# Mutating an antibody Fv against a DUF4911 protein

The target was a DUF4911 domain-containing protein from Bacteroidota.

Target sequence: MRLIEFKAVDKYENEYLIFINPEHIESIYTVTNKSRIAISLVSGNPVEVKHTLEEVMKKLSINVESTDYKRTDKEH

Starting heavy (HC) and light (LC) chains, each numbered sequentially: VH: EVQLVESGGGLVQPGRSLTLSCGASGFTVGNSSMHWVRQAPGKGLEWVSGIKHGGSSKGYADSVKGRFIISRDNAKNSLYLHMRSLTAEDTALYYCAKIHFSLEIIIFKLHYWGQGTLVTVSS VL: QSVLTQPPSVSAAPGQKVAISCSGSTSTIGNRNVSWYQQFPGTAPKLLLYDNFRRPSGIPDRFSGSKSGTSATLGITGLQTGDEAVYFCSTRQLPPARYLFGGGTKLTVL

Folding the sequences together gives this model.
Amino acid sequence: MRLIEFKAVDKYENEYLIFINPEHIESIYTVTNKSRIAISLVSGNPVEVKHTLEEVMKKLSINVESTDYKRTDKEH
Amino acid sequence: EVQLVESGGGLVQPGRSLTLSCGASGFTVGNSSMHWVRQAPGKGLEWVSGIKHGGSSKGYADSVKGRFIISRDNAKNSLYLHMRSLTAEDTALYYCAKIHFSLEIIIFKLHYWGQGTLVTVSS
Amino acid sequence: QSVLTQPPSVSAAPGQKVAISCSGSTSTIGNRNVSWYQQFPGTAPKLLLYDNFRRPSGIPDRFSGSKSGTSATLGITGLQTGDEAVYFCSTRQLPPARYLFGGGTKLTVL
Repeated sequence: MRLIEFKAVDKYENEYLIFINPEHIESIYTVTNKSRIAISLVSGNPVEVKHTLEEVMKKLSINVESTDYKRTDKEH
Repeated sequence: EVQLVESGGGLVQPGRSLTLSCGASGFTVGNSSMHWVRQAPGKGLEWVSGIKHGGSSKGYADSVKGRFIISRDNAKNSLYLHMRSLTAEDTALYYCAKIHFSLEIIIFKLHYWGQGTLVTVSS
Repeated sequence: QSVLTQPPSVSAAPGQKVAISCSGSTSTIGNRNVSWYQQFPGTAPKLLLYDNFRRPSGIPDRFSGSKSGTSATLGITGLQTGDEAVYFCSTRQLPPARYLFGGGTKLTVL
């Protein structure tokens, strides 16, 4: 079992550390109108983390170049 | 765009072997969690096998464990299901499926599906 | 018999609403996020809802989901003839990671 450390925030903007089993992740999405990422787990409420999606994917060993859509050109 | 195309199905006799292929485009097979799901005619869906990104972890349904082997070939961007000791209970349409990865959302659910390849095990 | 139990069929008229249930246990539904799949005849399943109520891009908001106790519900409002399909609930189980599916519910639009 491999646990991955994330810097999370609560609803009052207090930071805390959380250790997540990547196998328990159900979805990862951008929080609307914020530059934060939510991680939905098999149980419990989603965890908001103070990482970019790219940083989260790197921590999970997910290659950014393997996303399911292609960038349209070099402006990215 | 993500596309998955299964092939290799057909009519086989009980006790024989068959290999199914899933050709993938729009993503790299080795970087995604890939799965086989089957559906017997007129029946529901049954998850058969999965292989995680990175390639080291494989899973099998109890009904196929020891008989089926999932594998992939990154050079051909393809997923395989090697089926041995087939029985009539293995008759089904076999789907290749994967989860969704985007720059906005990652969904660890079977989001993309192929059209399926039919395996009929009959004397 | 499926570990996740769904009614075999439901029916309703166009414009009406319908609810499709999915029953399980604490370990199969109560402590898990539920997904729903839509399957038209002769086609592959399509992810309709995930994480109990979330819609993938392109799914209209007349499809909704909820979970209470060990039961999940798919709701469809403003029913259309094009909604006639089989609907499956699903959960992901650990360890090891695997997917469970309900037996499916055939929706007939009369």

All structures and effects described here came from computer models, and none was checked by experiment.

## HC CDR3 and the target's Glu26–Thr30 strand

The first design carried HC S102T, at a CDR3 serine that grazed target Leu53 and Thr67. The mutation was predicted to be neutral, and the parent sequence was kept. The complex could not be modelled reliably, so the added methyl group's role was unclear.

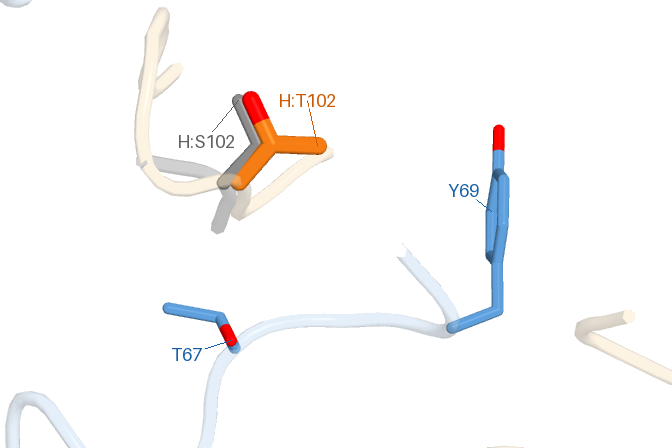
HC S102T near target Thr67 and Tyr69, with the old side chain gray, the new one orange and target residues blue. Each close-up shows one of several predicted models, with close polar atoms joined by dashes; the text counts only contacts that most of the models share.

Next came HC N31Q + I106F with LC D51Q. HC Asn31 had rested on target Ser66, and HC Ile106 on target Ile28 and Met57, with a backbone bond to the former. LC Asp51 had hydrogen-bonded to target Ser27 and Ser40, despite lying near the like-charged Glu26. The set was predicted to be deleterious. No dependable structure emerged, but crowding by phenylalanine or loss of the aspartate's bonds could have contributed.

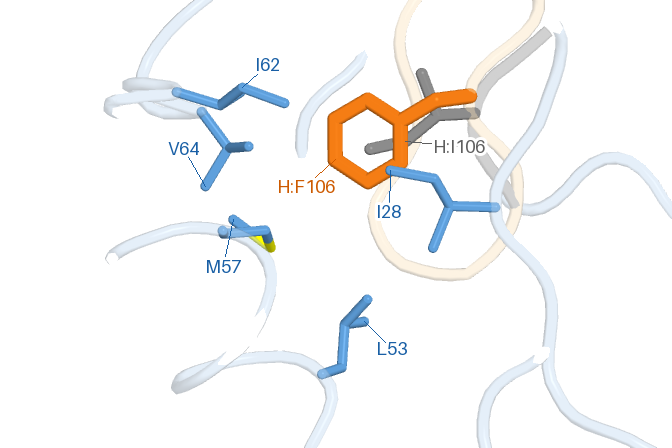
HC I106F with target Ile28, Leu53, Met57, Ile62 and Val64.

Another design combined HC F108N with LC N31F + D51H, again replacing that aspartate. HC Phe108 had covered target Ile25, Glu26 and Ile28, pairing backbones with Glu26, while LC Asn31 brushed target Val42 and Ser43. This too was predicted to be deleterious. The binding mode was uncertain, though a small, polar asparagine would be a poor cover for two isoleucines.

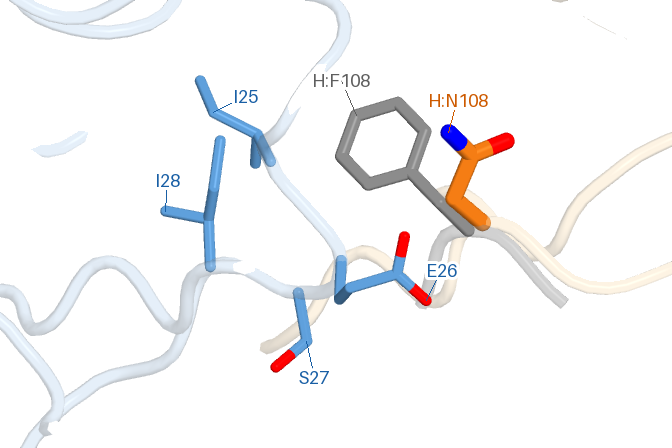
HC F108N with target Ile25, Glu26, Ser27 and Ile28.

## Around the target's Ile62–Tyr69 stretch

In HC T28I + G30N + F101L + Y112G, the two CDR1 residues had lacked steady contacts. In CDR3, Phe101 had leaned on target Ile62 and bonded through its backbone to target Asp68, which HC Tyr112 skimmed. Predicted to be beneficial, this design became the parent sequence. HC Leu101 preserved the phenylalanine's contacts, so an aromatic ring seemed unnecessary. HC Ile28 and Asn30 lightly touched target Ser66 and Asn63, respectively, and HC Gly112 had no stable partner. No single mutation could be credited.

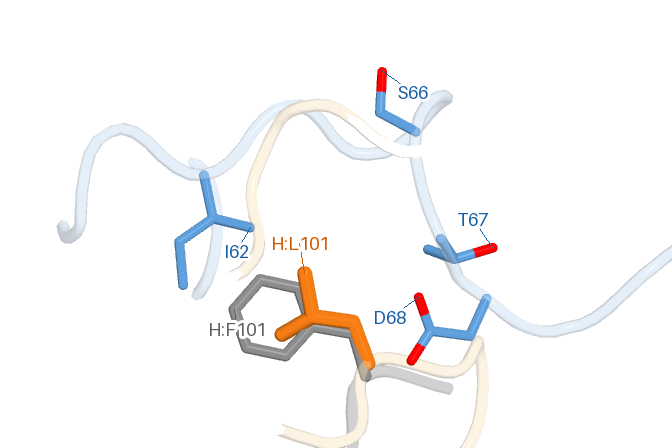
HC F101L with target Ile62, Ser66, Thr67 and Asp68.

HC L101V + I107L + K109R with LC R54N then shortened that leucine. HC Ile107 had grazed target Glu26 and Ser27, HC Lys109 had formed a salt bridge with target Glu26, and LC Arg54 had packed against and hydrogen-bonded to target Tyr29. The predicted effect was deleterious. No trustworthy complex was obtained, but the shorter valine and asparagine may have struggled to reach their partners.

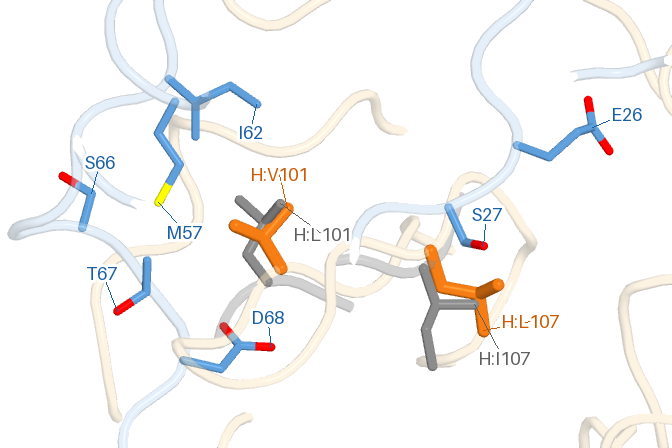
HC L101V + I107L with target Glu26, Ser27, Met57, Ile62 and Ser66–Asp68.

HC S32N changed a CDR1 serine with no lasting target contact. It was predicted to be beneficial and was carried forward. The asparagine just reached target Asp68, so a longer polar side chain may have suited this polar edge.

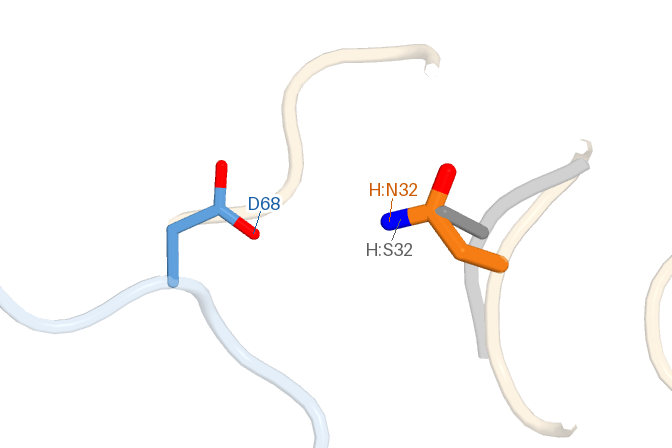
HC S32N with target Asp68.

The following design was HC N32D + L101I with LC Y50S + R92G. HC Asn32 had been near target Asp68, and HC Leu101 had contacted target Ile62 and Asp68. LC Tyr50, in the framework, had lain on target Ser27. LC Arg92 had hydrogen-bonded to the backbone of target Glu23 and Ile25 and formed a salt bridge with Glu26. The combination was predicted to be strongly deleterious. Its structure was unreliable, but glycine could replace none of the arginine's side-chain bonds, and the new aspartate risked repelling target Asp68.

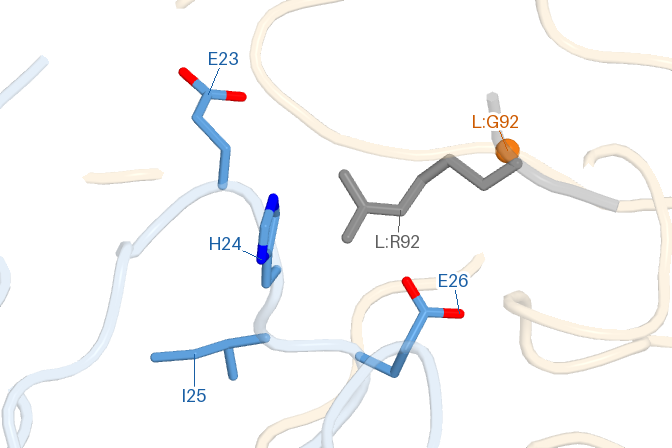
LC R92G, laid onto the parent sequence's pose, with target Glu23, His24, Ile25 and Glu26.

HC H111Y replaced a CDR3 histidine that did not steadily touch the target. The mutation was predicted to be beneficial and joined the parent sequence. The tyrosine made no steady contact either, but HC Leu103 now packed against target Tyr69. Any benefit was probably indirect, perhaps through the loop's shape.

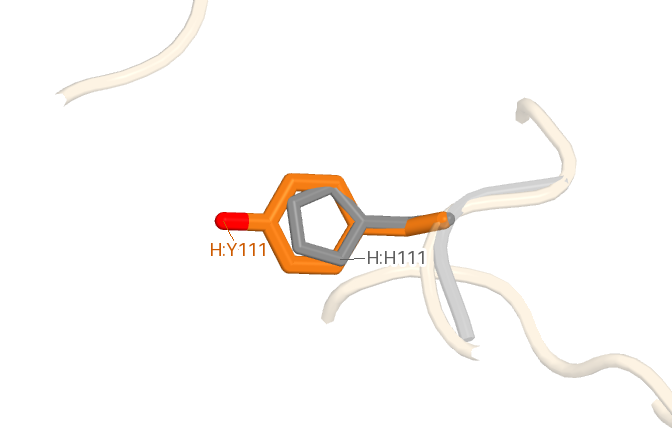
HC H111Y, with no target residue close enough to be drawn.

## The LC and target Glu23–Ser27 and Val42

HC E104A was then combined with LC N33H + L94F. In the parent sequence, HC Glu104 only skimmed target Ile28–Thr30 and Leu53. LC Asn33, in CDR1, lay against target Glu26 and Val42 and bonded to the Leu41 backbone, while LC Leu94, in CDR3, rested on target Glu23 and His24. The design was predicted to be beneficial and was adopted. HC Ala104 and LC His33 kept the old contacts, LC Phe94 added target Val42, and HC Lys109 gained a bond to the target Glu26 backbone. The ring's wider coverage was a plausible contributor, although it was not isolated.

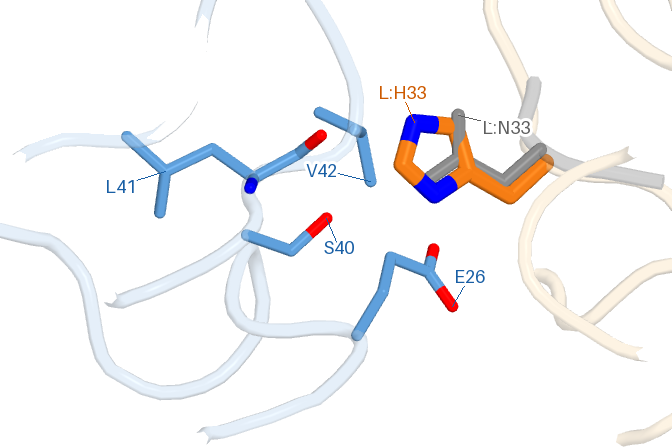
LC N33H with target Glu26, Ser40, Leu41 and Val42.

LC F94Q removed that ring from target Glu23, His24 and Val42. A strongly deleterious effect was predicted. Glutamine stayed against target Glu23 and bonded to its backbone but left the other two. LC Arg92 and HC His53 also lost bonds to the backbone of target Glu23 and Leu60, respectively. The new polar bond apparently could not repay these losses.

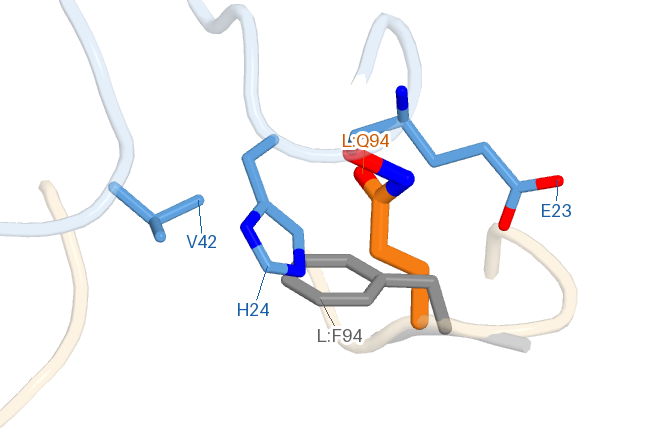
LC F94Q with target Glu23, His24 and Val42.

LC Y50T shrank the framework tyrosine, which by then only brushed target Ser27. It was predicted to be strongly deleterious. Threonine made no steady contact, and the interface shifted. LC His33 left target Glu26 for closer contact with Val42 and Ser43, and HC Lys109 lost its bond to the target Glu26 backbone, among other changes. The tyrosine's own contact hardly explained so large an effect, so it may have braced neighboring loops.

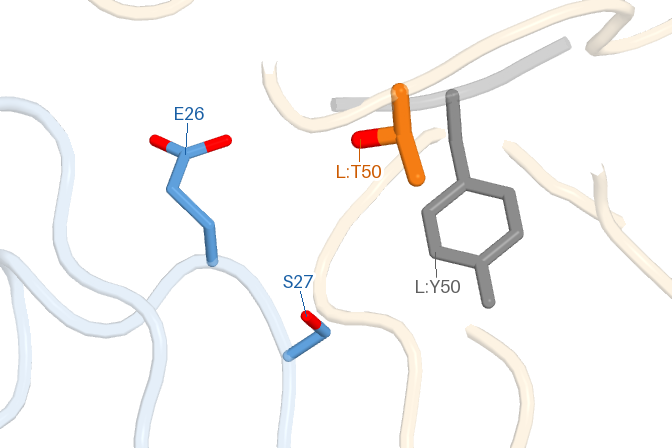
LC Y50T with target Glu26 and Ser27.

LC F94S returned to the phenylalanine spanning target Glu23, His24 and Val42. Serine was also predicted to be strongly deleterious. It hydrogen-bonded to target Glu23, which LC Pro95 now packed against, but His24 and Val42 were left behind and LC Arg92 lost its salt bridge to target Glu26. Together with the glutamine result, this suggested that the site needed nonpolar bulk more than a hydrogen bond.

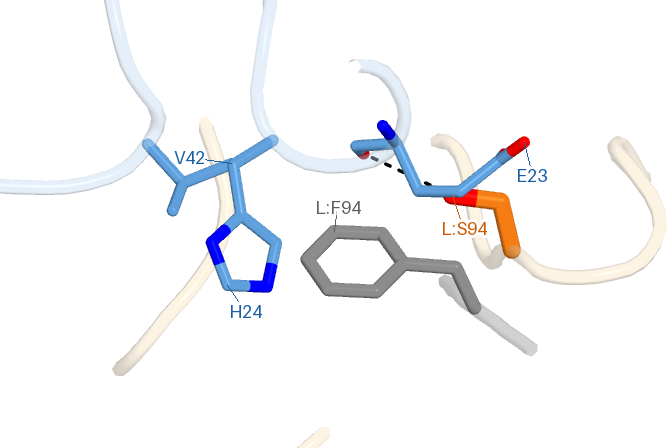
LC F94S with target Glu23, His24 and Val42.

## HC CDR3 and its neighboring loops

The next design was HC L101F + S102R with LC R54L + P95A. HC Leu101 had packed on target Ile62, and HC Ser102 had grazed target Leu53 and Tyr69. LC Arg54 had held target Tyr29, and LC Pro95 had skimmed target Glu23. These mutations were predicted to be strongly deleterious, and no credible binding mode was found. Phenylalanine had fitted HC 101 earlier, so the bulky new arginine and the loss of the bond to Tyr29 were likelier suspects.

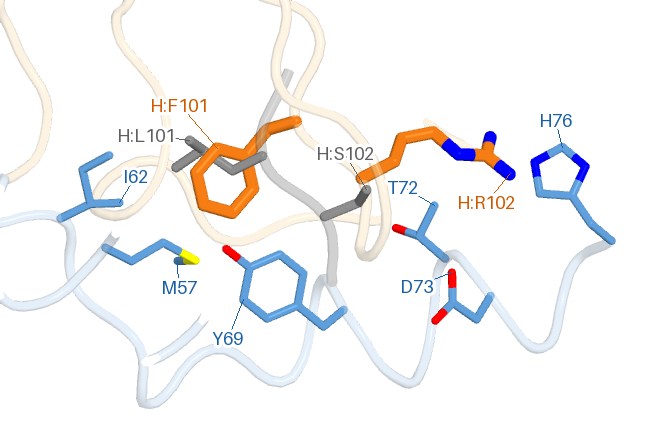
HC L101F + S102R with target Met57, Ile62, Tyr69, Thr72, Asp73 and His76.

HC S102G + L103N + I105V with LC P95V revisited the same serine and proline. HC Leu103 had rested on target Tyr69, and HC Ile105 on target Tyr29. The prediction was deleterious. The HC contacts persisted, HC Val105 added target Glu75, and HC Phe108 reached target Ile62, while LC Val95 lost touch with the target. These contacts did not explain the decline, though glycine may have loosened the loop.

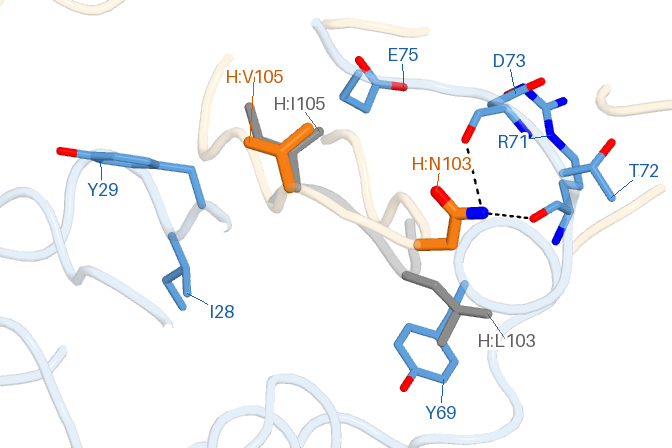
HC L103N + I105V with target Ile28, Tyr29, Tyr69, Arg71–Asp73 and Glu75.

HC S57E + H100L + S102T + A104E altered CDR2 and CDR3. HC Ser57 and His100 had lacked steady partners, HC Ser102 had grazed target Leu53 and Tyr69, and HC Ala104 had skimmed target Ile28–Thr30 and Leu53. This design was predicted to be beneficial and became the parent sequence. The restored HC Glu104 bonded through its backbone to target Thr30. HC Thr102 brushed target Leu53, Met57, Thr67 and Asp68, and HC Leu100 also brushed Asp68. HC Gly26 gained a bond to target Tyr69, and HC Asn30 and Asn32 to target Ser66. These bonds may have outweighed placing HC Glu57 near the like-charged target Glu23. Credit could not be divided, and S102T alone had earlier been predicted to be neutral.

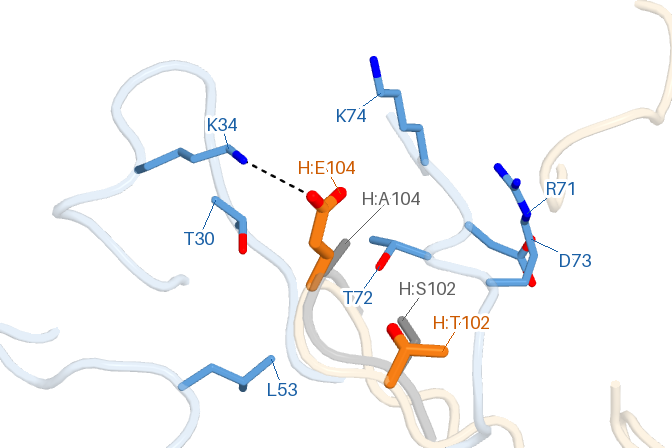
HC A104E + S102T with target Thr30, Lys34, Leu53 and Arg71–Lys74.

HC H53V + F108W was combined with LC H33F + F94Y. HC His53 had lain on target Ile62, and HC Phe108 on target Ile25, Glu26 and Ile28. LC His33 had contacted target Glu26, Val42 and the Leu41 backbone, and LC Phe94 had covered target Glu23, His24 and Val42. The design was predicted to be deleterious. HC Val53 kept its contact, and HC Trp108 spread onto target Ser27 and Ile62. However, LC Phe33 packed on target Leu41 without bonding to it, LC Tyr94 missed target Val42, and HC Lys109 lost its bond to the target Glu26 backbone. The extra packing apparently did not compensate.

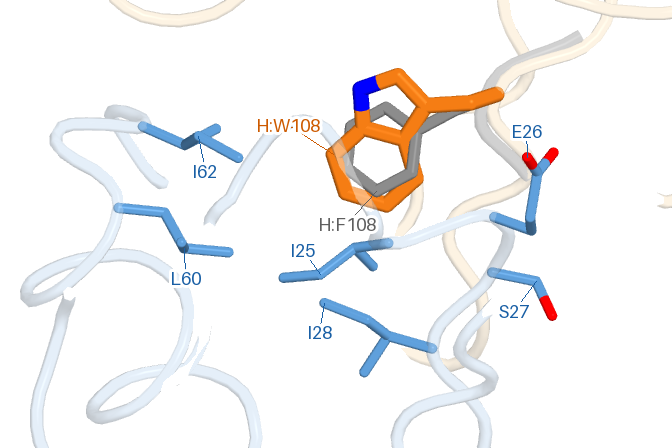
HC F108W with target Ile25–Ile28, Leu60 and Ile62.

## What the target wanted from a binder

The best design was predicted to be far better than the start, with a confidently modelled interface. It carried HC T28I + G30N + S32N + S57E + H100L + F101L + S102T + H111Y + Y112G and LC N33H + L94F.

Best design: VH: EVQLVESGGGLVQPGRSLTLSCGASGFIVNNNSMHWVRQAPGKGLEWVSGIKHGGSEKGYADSVKGRFIISRDNAKNSLYLHMRSLTAEDTALYYCAKILLTLEIIIFKLYGWGQGTLVTVSS VL: QSVLTQPPSVSAAPGQKVAISCSGSTSTIGNRHVSWYQQFPGTAPKLLLYDNFRRPSGIPDRFSGSKSGTSATLGITGLQTGDEAVYFCSTRQFPPARYLFGGGTKLTVL

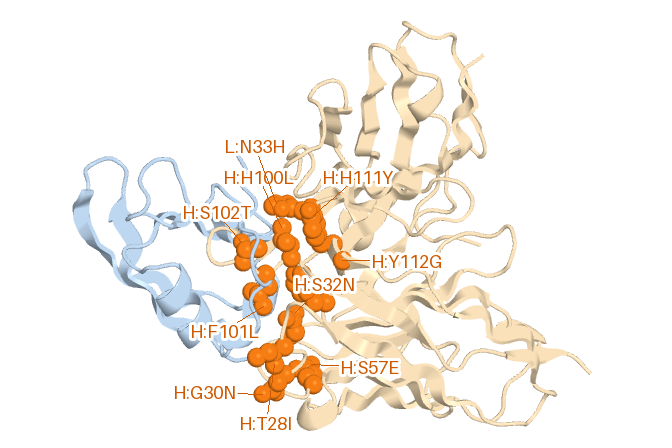
The final complex, with the target pale blue, the binder pale orange and side chains that differ from the start as orange spheres.

The predictions favored an HC CDR3 whose backbone, at positions 104, 106 and 108, paired with target Thr30, Ile28 and Glu26. Hydrophobic side chains accompanied it: HC Leu101, Ile106 and Phe108 together covered target Ile25, Ile28, Leu53, Met57 and Ile62.

Positive charges met the acidic sites, with HC Lys52 at target Glu23, HC Lys98 at Asp68, and HC Lys109 and LC Arg92 at Glu26. Polar partners were retained in HC Asn32 at target Ser66, LC His33 at Leu41, LC Asp51 at Ser27 and Ser40, and LC Arg54 at Tyr29. Most of these preferences rested on modelled contacts or grouped mutations.

Single mutations gave firmer guidance. The predictions favored asparagine at HC 32, tyrosine at HC 111 and LC 50, and phenylalanine at LC 94. They argued most clearly against polar replacements for LC Phe94 and against shrinking LC Tyr50, however light its direct contact appeared.